Binder variants against a VRR-NUC domain-containing protein

The target was a VRR-NUC domain-containing protein from the Patescibacteria group.

Target sequence: MAKRGKIGQARHDGKVQQRLNHYKDQGFSVKADLPDRAKPRKIGGRIPDIVAKKGKQLIVEEIETASTKNSDKDQQTRLREGTKKLGGTFKIIIAK

Starting minibinder sequence: AALAVEDGEPPIDKRIAAAEASPENLRLLRRLFRRYPNNDAYLYTDGDRTFAAVRVPRRRGRDRYYYMPASEEEFLRLL

The predicted pose of the binder on its target:
């Protein structure tokens, strides 16, 4: 995971919280990589920002900022392939 | 433009009809993403299908999402 400055980390975590709330409101069981929370399971050997499950649906999300969009390609690739093997949907979200 | 358009975040179901992938549509998505600071870009993958989308916030109503089929490489060129 690429390092972020203080403001970039706040933007990242804010978007992660927004996604968590979104999926919880839709009835998913959600884990999010936020302070003071248990981390999501590893997928493809990496910890994603969001794992949401509902019935047979698995959604895995990675939130990036403009400053980290290109520096996390290895993590994105591993998460994408791991999610595919599990039959889930993988999303990358760029927060500006 | 031949971009697919939806009001609200795309359904988790991946049966959204794909817009035509093209260099012109990619340039349109890039301009749309960059037009306002609050626009978000999404790449989502389900099996072998990937789509790039741009979320445009609206003052009233649901956010609007613009879509095209796109590879990860094409998506990164939006940014």
């Amino acid at each position: 995971m690429a390092k972020r400055g203080k403001i970039g980390q706040a933007r990242h975590d804010g978007k992660v919280q927004q996604r968590l709330n979104h999926y919880k409101d839709q009835g998913f069981s959600v884990k999010a990589d936020l302070p003071d929370r248990a981390k999501p399971r590893k997928i493809g050997g990496r910890i994603p920002d969001i794992v949401a499950k509902k019935g047979k649906q698995l959604i895995v999300e990675e939130i990036e900022t403009a400053s980290t969009k290109n520096s996390d390609k290895d993590q994105q690739t591993r998460l994408r392939e791991g999610t595919k093997k599990l039959g889930g949907t993988f999303k990358i979200i760029i927060a500006k | 433009a031949a971009l697919a358009v939806e009001d609200g975040e795309p359904p988790i179901d991946k049966r959204i009809a794909a817009a035509e992938a093209s260099p012109e549509n990619l340039r349109l998505l890039r301009r749309l993403f960059r037009r306002y600071p609050n626009n978000d870009a999404y790449l989502y993958t389900d099996g072998d299908r990937t789509f790039a989308a741009v979320r445009v916030p609206r003052r009233r109503g649901r956010d609007r999402y613009y879509y095209m089929p796109a590879s990860e490489e094409e998506f990164l060129r939006l940014l």

All structures and outcomes were computed rather than measured, with each effect judged by comparing predicted interfaces.

Round 1 applied E9W+L76E to the starting design, and the variant was less likely to bind, by the model. Binder loop residue Glu9 had formed salt bridges with target Arg19 and Lys91 and a hydrogen bond to target His22, while Leu76, in the binder's third helix, had only grazed the target. The variant could not be placed reliably. Losing the acid may have mattered, but neither replacement was tested alone.

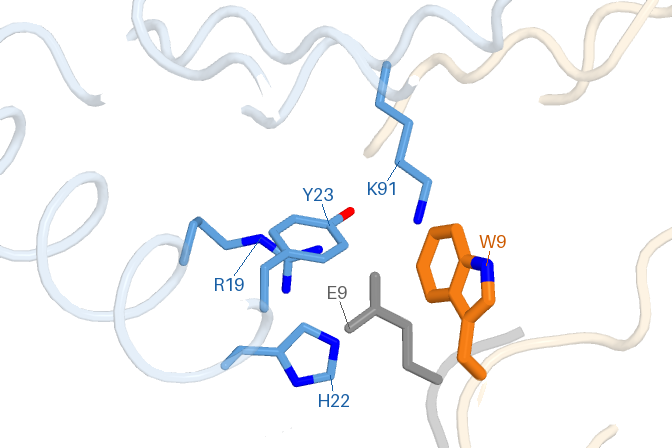
E9W overlaid on the earlier pose, with the old side chain in gray, the new one in orange, and target Arg19, His22, Tyr23 and Lys91 in blue. Dashes in these pictures mark polar contacts in a single prediction; the discussion ignores those that don't recur across predictions.

Round 2 tried A41L, in the binder's first strand, and it was predicted to be neutral. Alanine and leucine both made a backbone hydrogen bond with target Ile94 and rested against that residue. The larger side chain brought no new partner, and the starting design remained the running best.

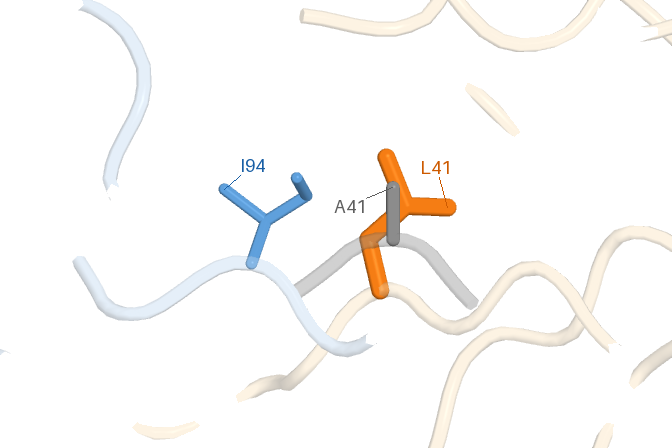
A41L beside target Ile94.

In round 3, with P37R+T45E, the modelled interface deteriorated. Binder loop residue Pro37 had brushed target Lys96, while Thr45, in the first strand, had lain against target Arg80 and paired its backbone with target Phe90. No dependable pose emerged for the variant, so its contacts could not show which replacement was responsible.

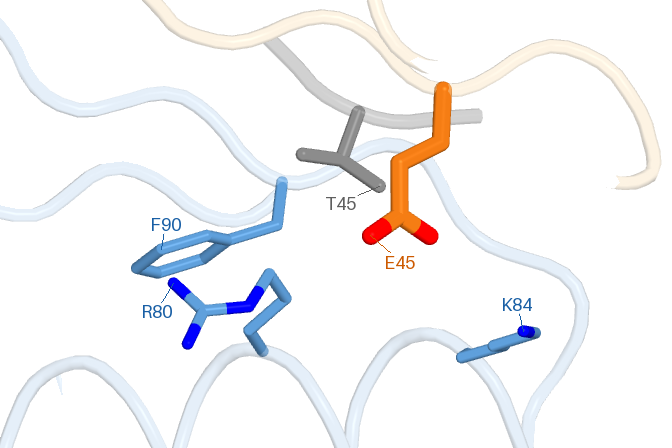
T45E with target Arg80, Lys84 and Phe90.

Round 4 combined F33Y+A41L, and the variant was predicted to bind more tightly. In the binder's second helix, Tyr33 kept phenylalanine's packing and backbone hydrogen bond with target Lys96 but no longer lay against target Ile94, which binder Leu41 still covered. Elsewhere, binder Asn39 gained a backbone hydrogen bond to target Lys96, and binder Leu76 settled against target Lys69. Since A41L alone had been neutral, the gain probably came from the tyrosine or from the pair together. Both were carried forward in the new running best.

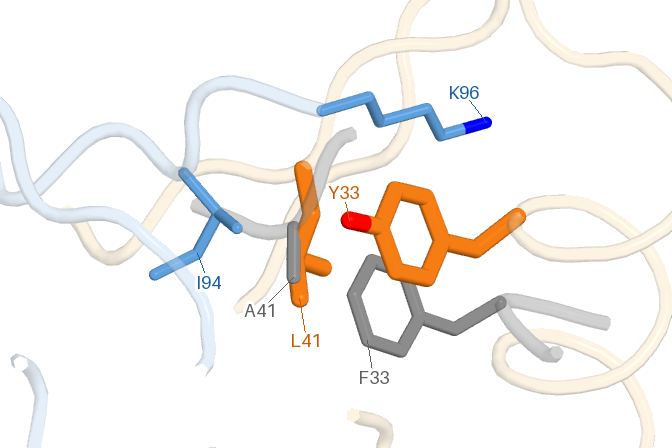
F33Y+A41L with target Ile94 and Lys96.

Round 5, L43M+D48T, was predicted to be deleterious. In the binder's first strand, Met43 preserved leucine's backbone pairing and packing with target Ile92. Binder loop residue Asp48 had formed a salt bridge with target Lys84, whereas the uncharged threonine found no lasting partner. That lost charge pair was a plausible cause, although a cost from methionine could not be excluded.

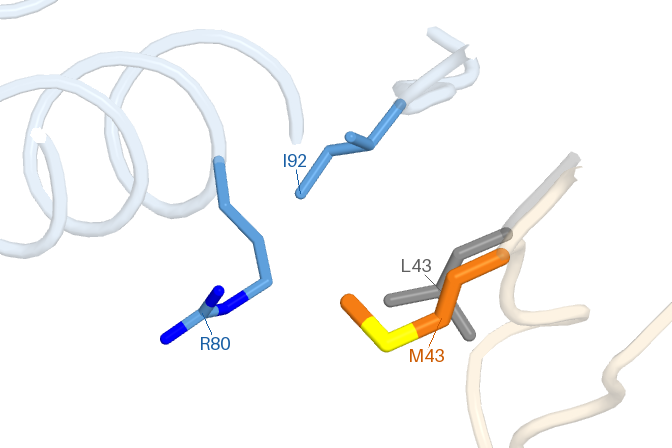
L43M with target Arg80 and Ile92.

Round 6 introduced E9D+L41Y, and the variant was predicted to bind more weakly. The shorter Asp9 on the binder retained the salt bridge with target Lys91 but lost target Arg19 and His22. Binder Tyr41 held the backbone bond to target Ile94 without leucine's packing. The pose also shifted, and binder Tyr36 lost its backbone hydrogen bond to target Lys96. Either replacement could have contributed.

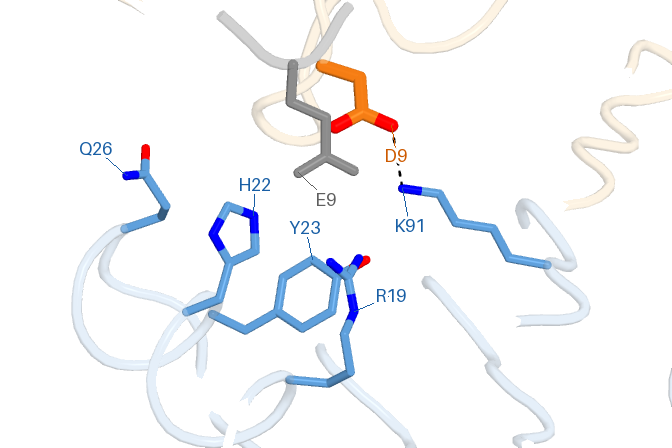
E9D among target Arg19, His22, Tyr23, Gln26 and Lys91.

With N38D+Y42M in round 7, the modelled interface improved. Binder loop position 38 made only glancing contact with target Lys96 before and after. In the first strand, Met42 lay against target Ile93 as tyrosine had, but gave up a hydrogen bond to target Arg19. A flexible hydrophobic side chain may have fitted the isoleucine better, or the added acid may have suited the nearby lysine, but the contacts did not settle it. Both replacements entered the running best.

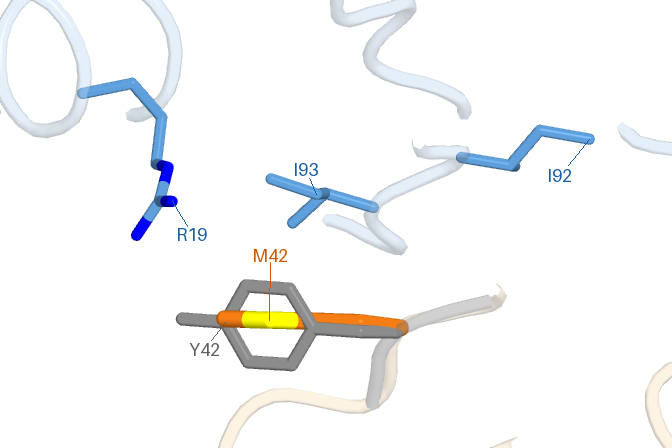
Y42M with target Arg19, Ile92 and Ile93.

Round 8 made the single replacement Y44E, which was predicted to be beneficial. Tyr44, in the binder's first strand, had leaned on target Lys91. Glutamate kept that packing and added a salt bridge, suggesting that it matched both the lysine's carbon chain and its charged tip. Target Arg19 switched its salt bridge from binder Glu9 to binder Asp40, and binder Arg15 now sat near the like-charged target Lys91. This variant became the running best.

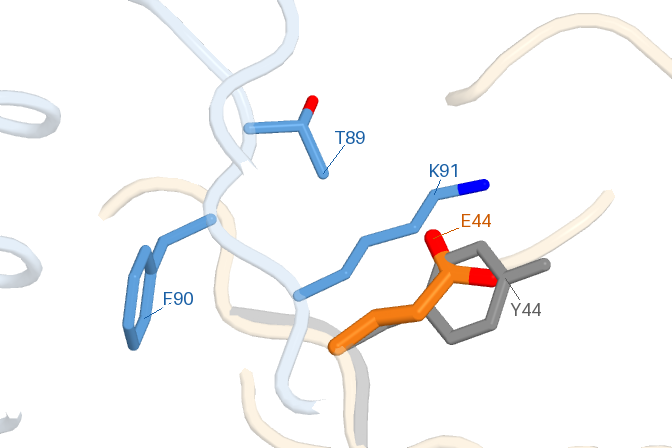
Y44E with target Thr89, Phe90 and Lys91.

Round 9 tested L41F, which left the design less likely to bind, by the model. Binder Phe41 maintained the backbone hydrogen bond with target Ile94 but lost the packing that leucine had supplied. Tyrosine had done the same in round 6, so an aromatic ring appeared to fit poorly against this isoleucine.

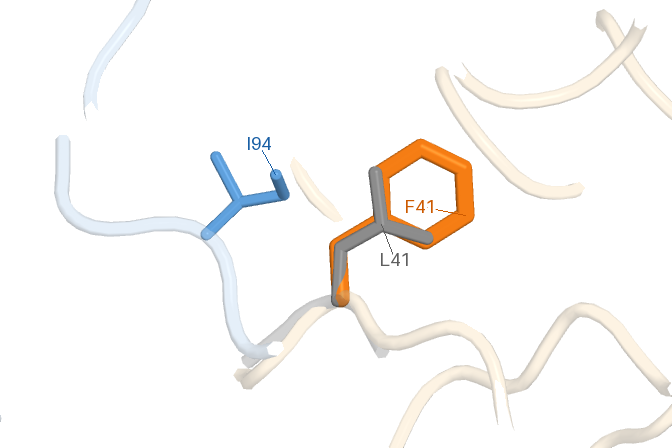
L41F beside target Ile94.

In round 10, P37Q was predicted to weaken binding. In the running best, binder Pro37 made a backbone hydrogen bond to target Lys96. Glutamine kept it and also packed against the lysine, so the contacts did not explain the decline. One possibility was that proline's ring, which restricts the backbone, had helped hold the loop in shape.

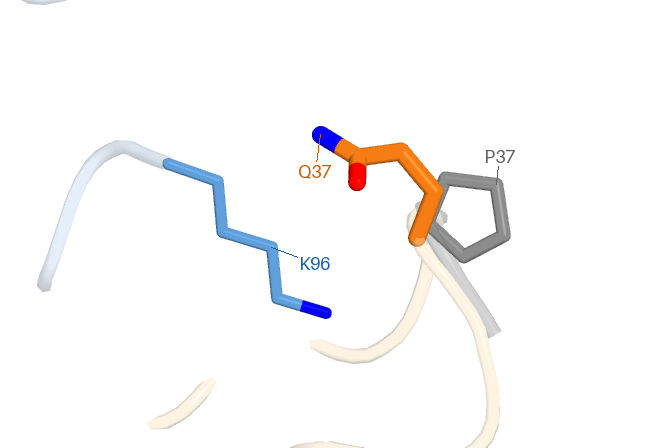
P37Q beside target Lys96.

Round 11 placed L79Y at the binder's C-terminus, and the modelled interface deteriorated sharply. Tyrosine lay against target Lys69 and Ile94, as leucine had, and added a backbone hydrogen bond to that lysine. Elsewhere, however, binder Asp40 lost its salt bridge with target Arg19, and binder Pro37 and Asp46 lost hydrogen bonds to target Lys96 and Thr89, respectively. The bulkier ring may have been accommodated at the expense of the fit along the strand.

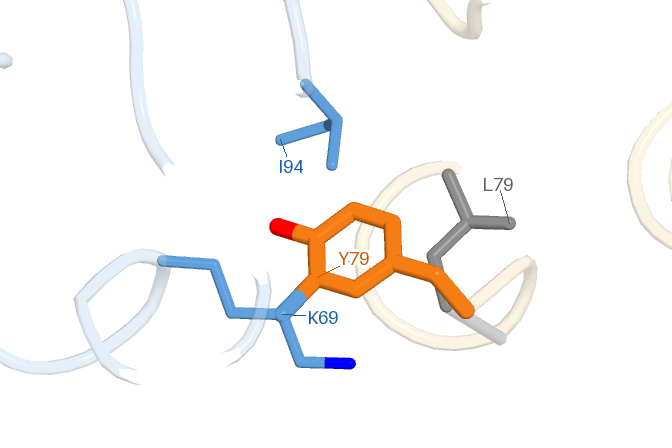
L79Y with target Lys69 and Ile94.

Round 12 tried D40E, in the binder's first strand, and it was predicted to be deleterious. Both acids formed salt bridges with target Lys15 and Arg19, so no lost contact accounted for the result. Glutamate is longer and more flexible, and may have reached the same partners with less favorable geometry.

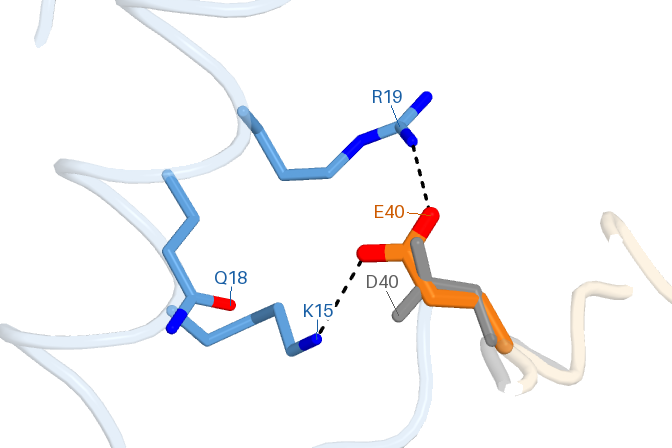
D40E with target Lys15, Gln18 and Arg19.

Round 13 paired L41I+T45E, and the variant was predicted to bind far more weakly. Binder Ile41 retained the backbone bond and packing with target Ile94. Binder Glu45 kept threonine's contacts with target Arg80 and Phe90 and even added a salt bridge to the arginine. These contacts gave no clear reason for so large a decline, and a new charge pair evidently did not guarantee a better prediction.

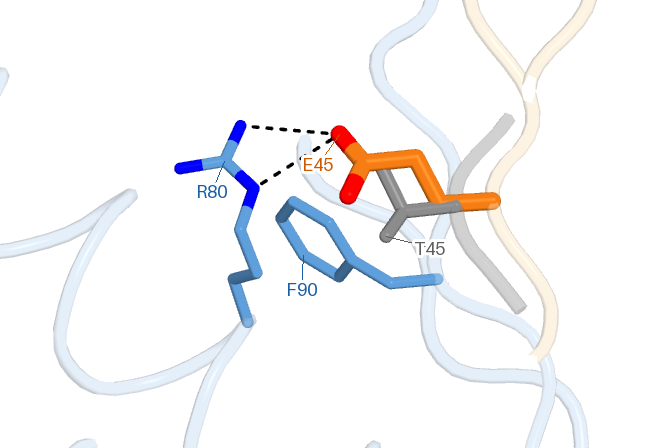
T45E with target Arg80 and Phe90.

Round 14 took L41I alone, and the modelled interface deteriorated. The contacts with target Ile94 were unchanged, though isoleucine branches closer to the backbone and may have fitted less comfortably. The decline was smaller than in round 13, implying that T45E had added a cost there. Target Arg80 already had a salt bridge partner in binder Glu72, and perhaps gained little from another acid.

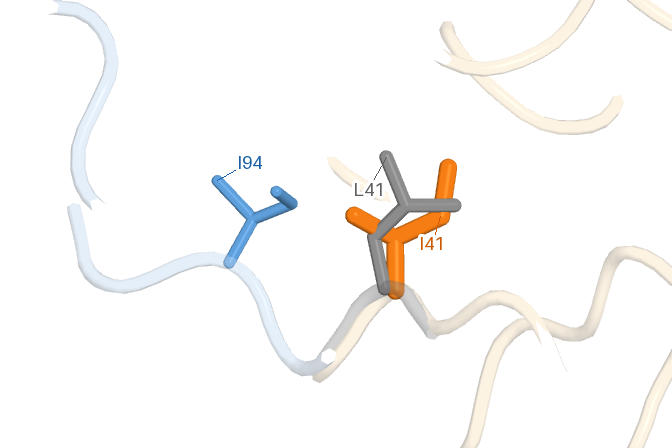
L41I beside target Ile94.

After Y33L+R58G in round 15, the design was less likely to bind, by the model. In the running best, binder Tyr33 hydrogen-bonded to the backbone of target Ile94 and held target Lys96 through packing and a backbone bond. Leu33 kept none of this, and binder Tyr36 also lost its bond to that lysine. Binder loop position 58 had no persistent target contact as either residue. The contacts pointed toward the loss of tyrosine, although glycine could also have loosened the binder's fold.

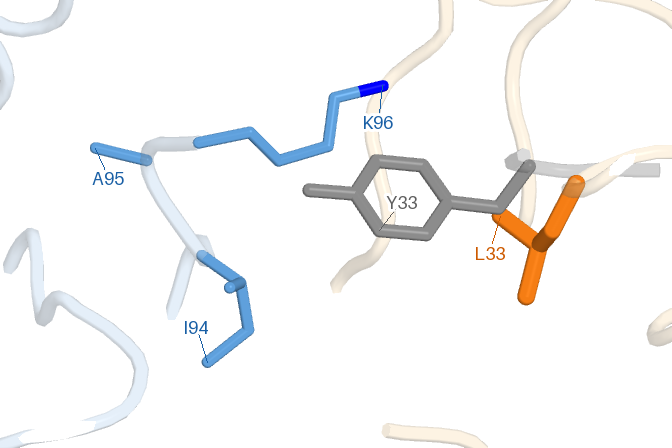
Y33L with target Ile94, Ala95 and Lys96.

Round 16 tested P37R by itself, and it was predicted to be deleterious. Binder Arg37 preserved the backbone hydrogen bond to target Lys96. Glutamine had also kept that bond and fared worse, so losing proline's rigidity was a more consistent explanation than the added positive charge alone.

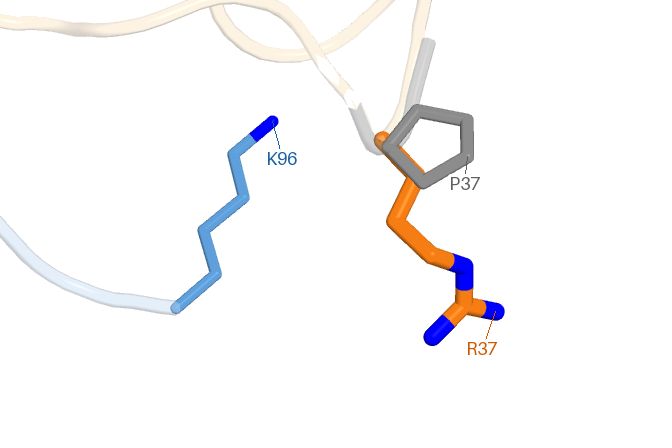
P37R beside target Lys96.

Round 17 put R15Y in the binder's first helix, and the variant was predicted to bind more weakly. Binder Arg15 had been close to target Lys91, a potentially repulsive pairing, while tyrosine made no stable contact with the target. The contacts did not explain why removing the like charge hurt. The arginine may have had a role within the binder itself.

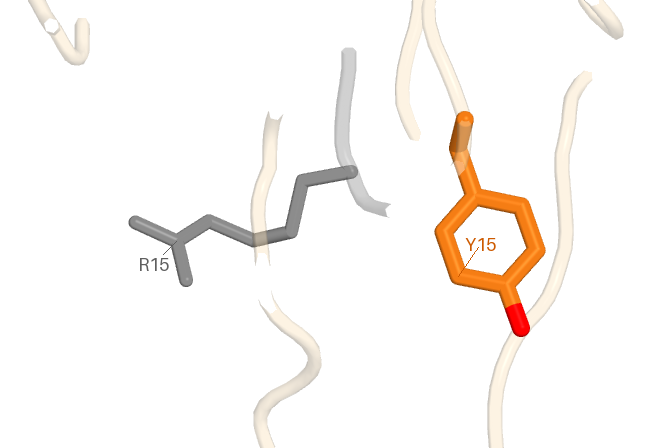
R15Y with the old binder overlaid on the new pose and no target residue near enough to be drawn.

Round 18, R15Q+L43F, was predicted to be strongly deleterious. Binder Gln15 removed the like charge near target Lys91 and found no regular partner. Binder Phe43 kept the backbone pairing and packing with target Ile92. The ring may have been too bulky for the space leucine occupied, but the contacts showed no such penalty, and the two effects were not separated.

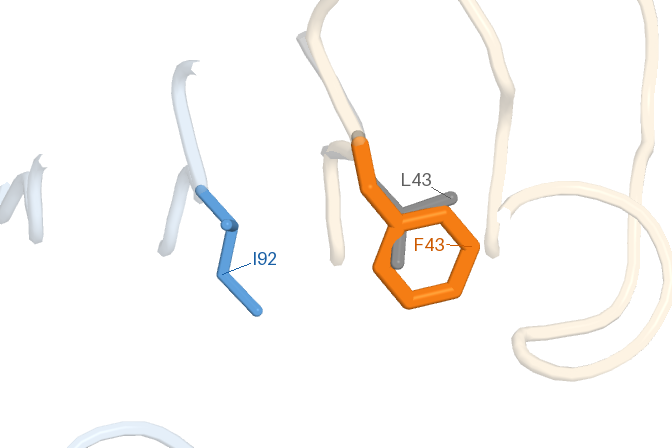
L43F beside target Ile92.

Round 19 tried D40N, which made the design far less likely to bind, by the model. Binder Asp40 had formed salt bridges with target Lys15 and Arg19, whereas asparagine managed only a hydrogen bond to the lysine. Binder Pro37 also lost its backbone bond to target Lys96. Because aspartate and asparagine are nearly the same size, the negative charge appeared to be what mattered most.

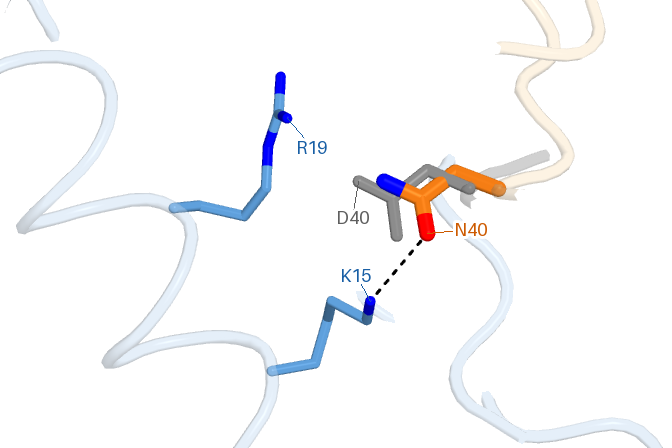
D40N with target Lys15 and Arg19.

The best design overall was the variant from round 8, carrying F33Y+N38D+A41L+Y42M+Y44E. It was predicted to bind far more tightly than the starting design, and its interface was modelled with confidence.

Final sequence: AALAVEDGEPPIDKRIAAAEASPENLRLLRRLYRRYPDNDLMLETDGDRTFAAVRVPRRRGRDRYYYMPASEEEFLRLL

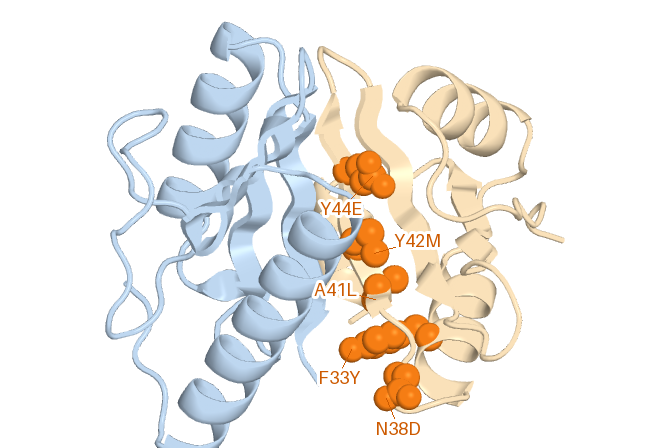
The whole final complex, with the target in pale blue, the binder in pale orange, and side chains that differ from the start as orange spheres.

Overall, the predictions favored a binder strand paired with the target's last strand, the backbones of binder positions 41, 43 and 45 bonding to target Ile94, Ile92 and Phe90. The best design met the target's run of isoleucines with nonaromatic hydrophobic side chains: Leu41 on Ile94, Met42 on Ile93 and Leu43 on Ile92. Alanine had served about as well at position 41 in the starting design. Binder Phe75, Leu76 and Leu79 extended the packing over target Ile94 and Lys69.

Around that core, the predictions favored well-placed acids facing the target's basic residues. The clearest cases were binder Asp40, where both charge and length appeared to matter against target Lys15 and Arg19, and binder Glu44 against target Lys91. Binder Glu9, Asp48 and Glu72 paired with target Lys91, Lys84 and Arg80, though their individual contributions were not isolated. Near target Lys96, the preferred binder residues were a tyrosine at 33, able both to pack and to hydrogen-bond, and a proline at 37.

The predictions disfavored phenylalanine or isoleucine at binder position 41, tyrosine at 79, a neutral or longer side chain at 40, glutamine or arginine at 37, tyrosine at 15, and probably glutamate at 45. Variants that altered binder Glu9 or Leu43 also fared worse, though always alongside another replacement. In the model, an added contact was not enough by itself, and side chains seemed to do best when they also preserved the fit of the paired strand and its surrounding salt bridges.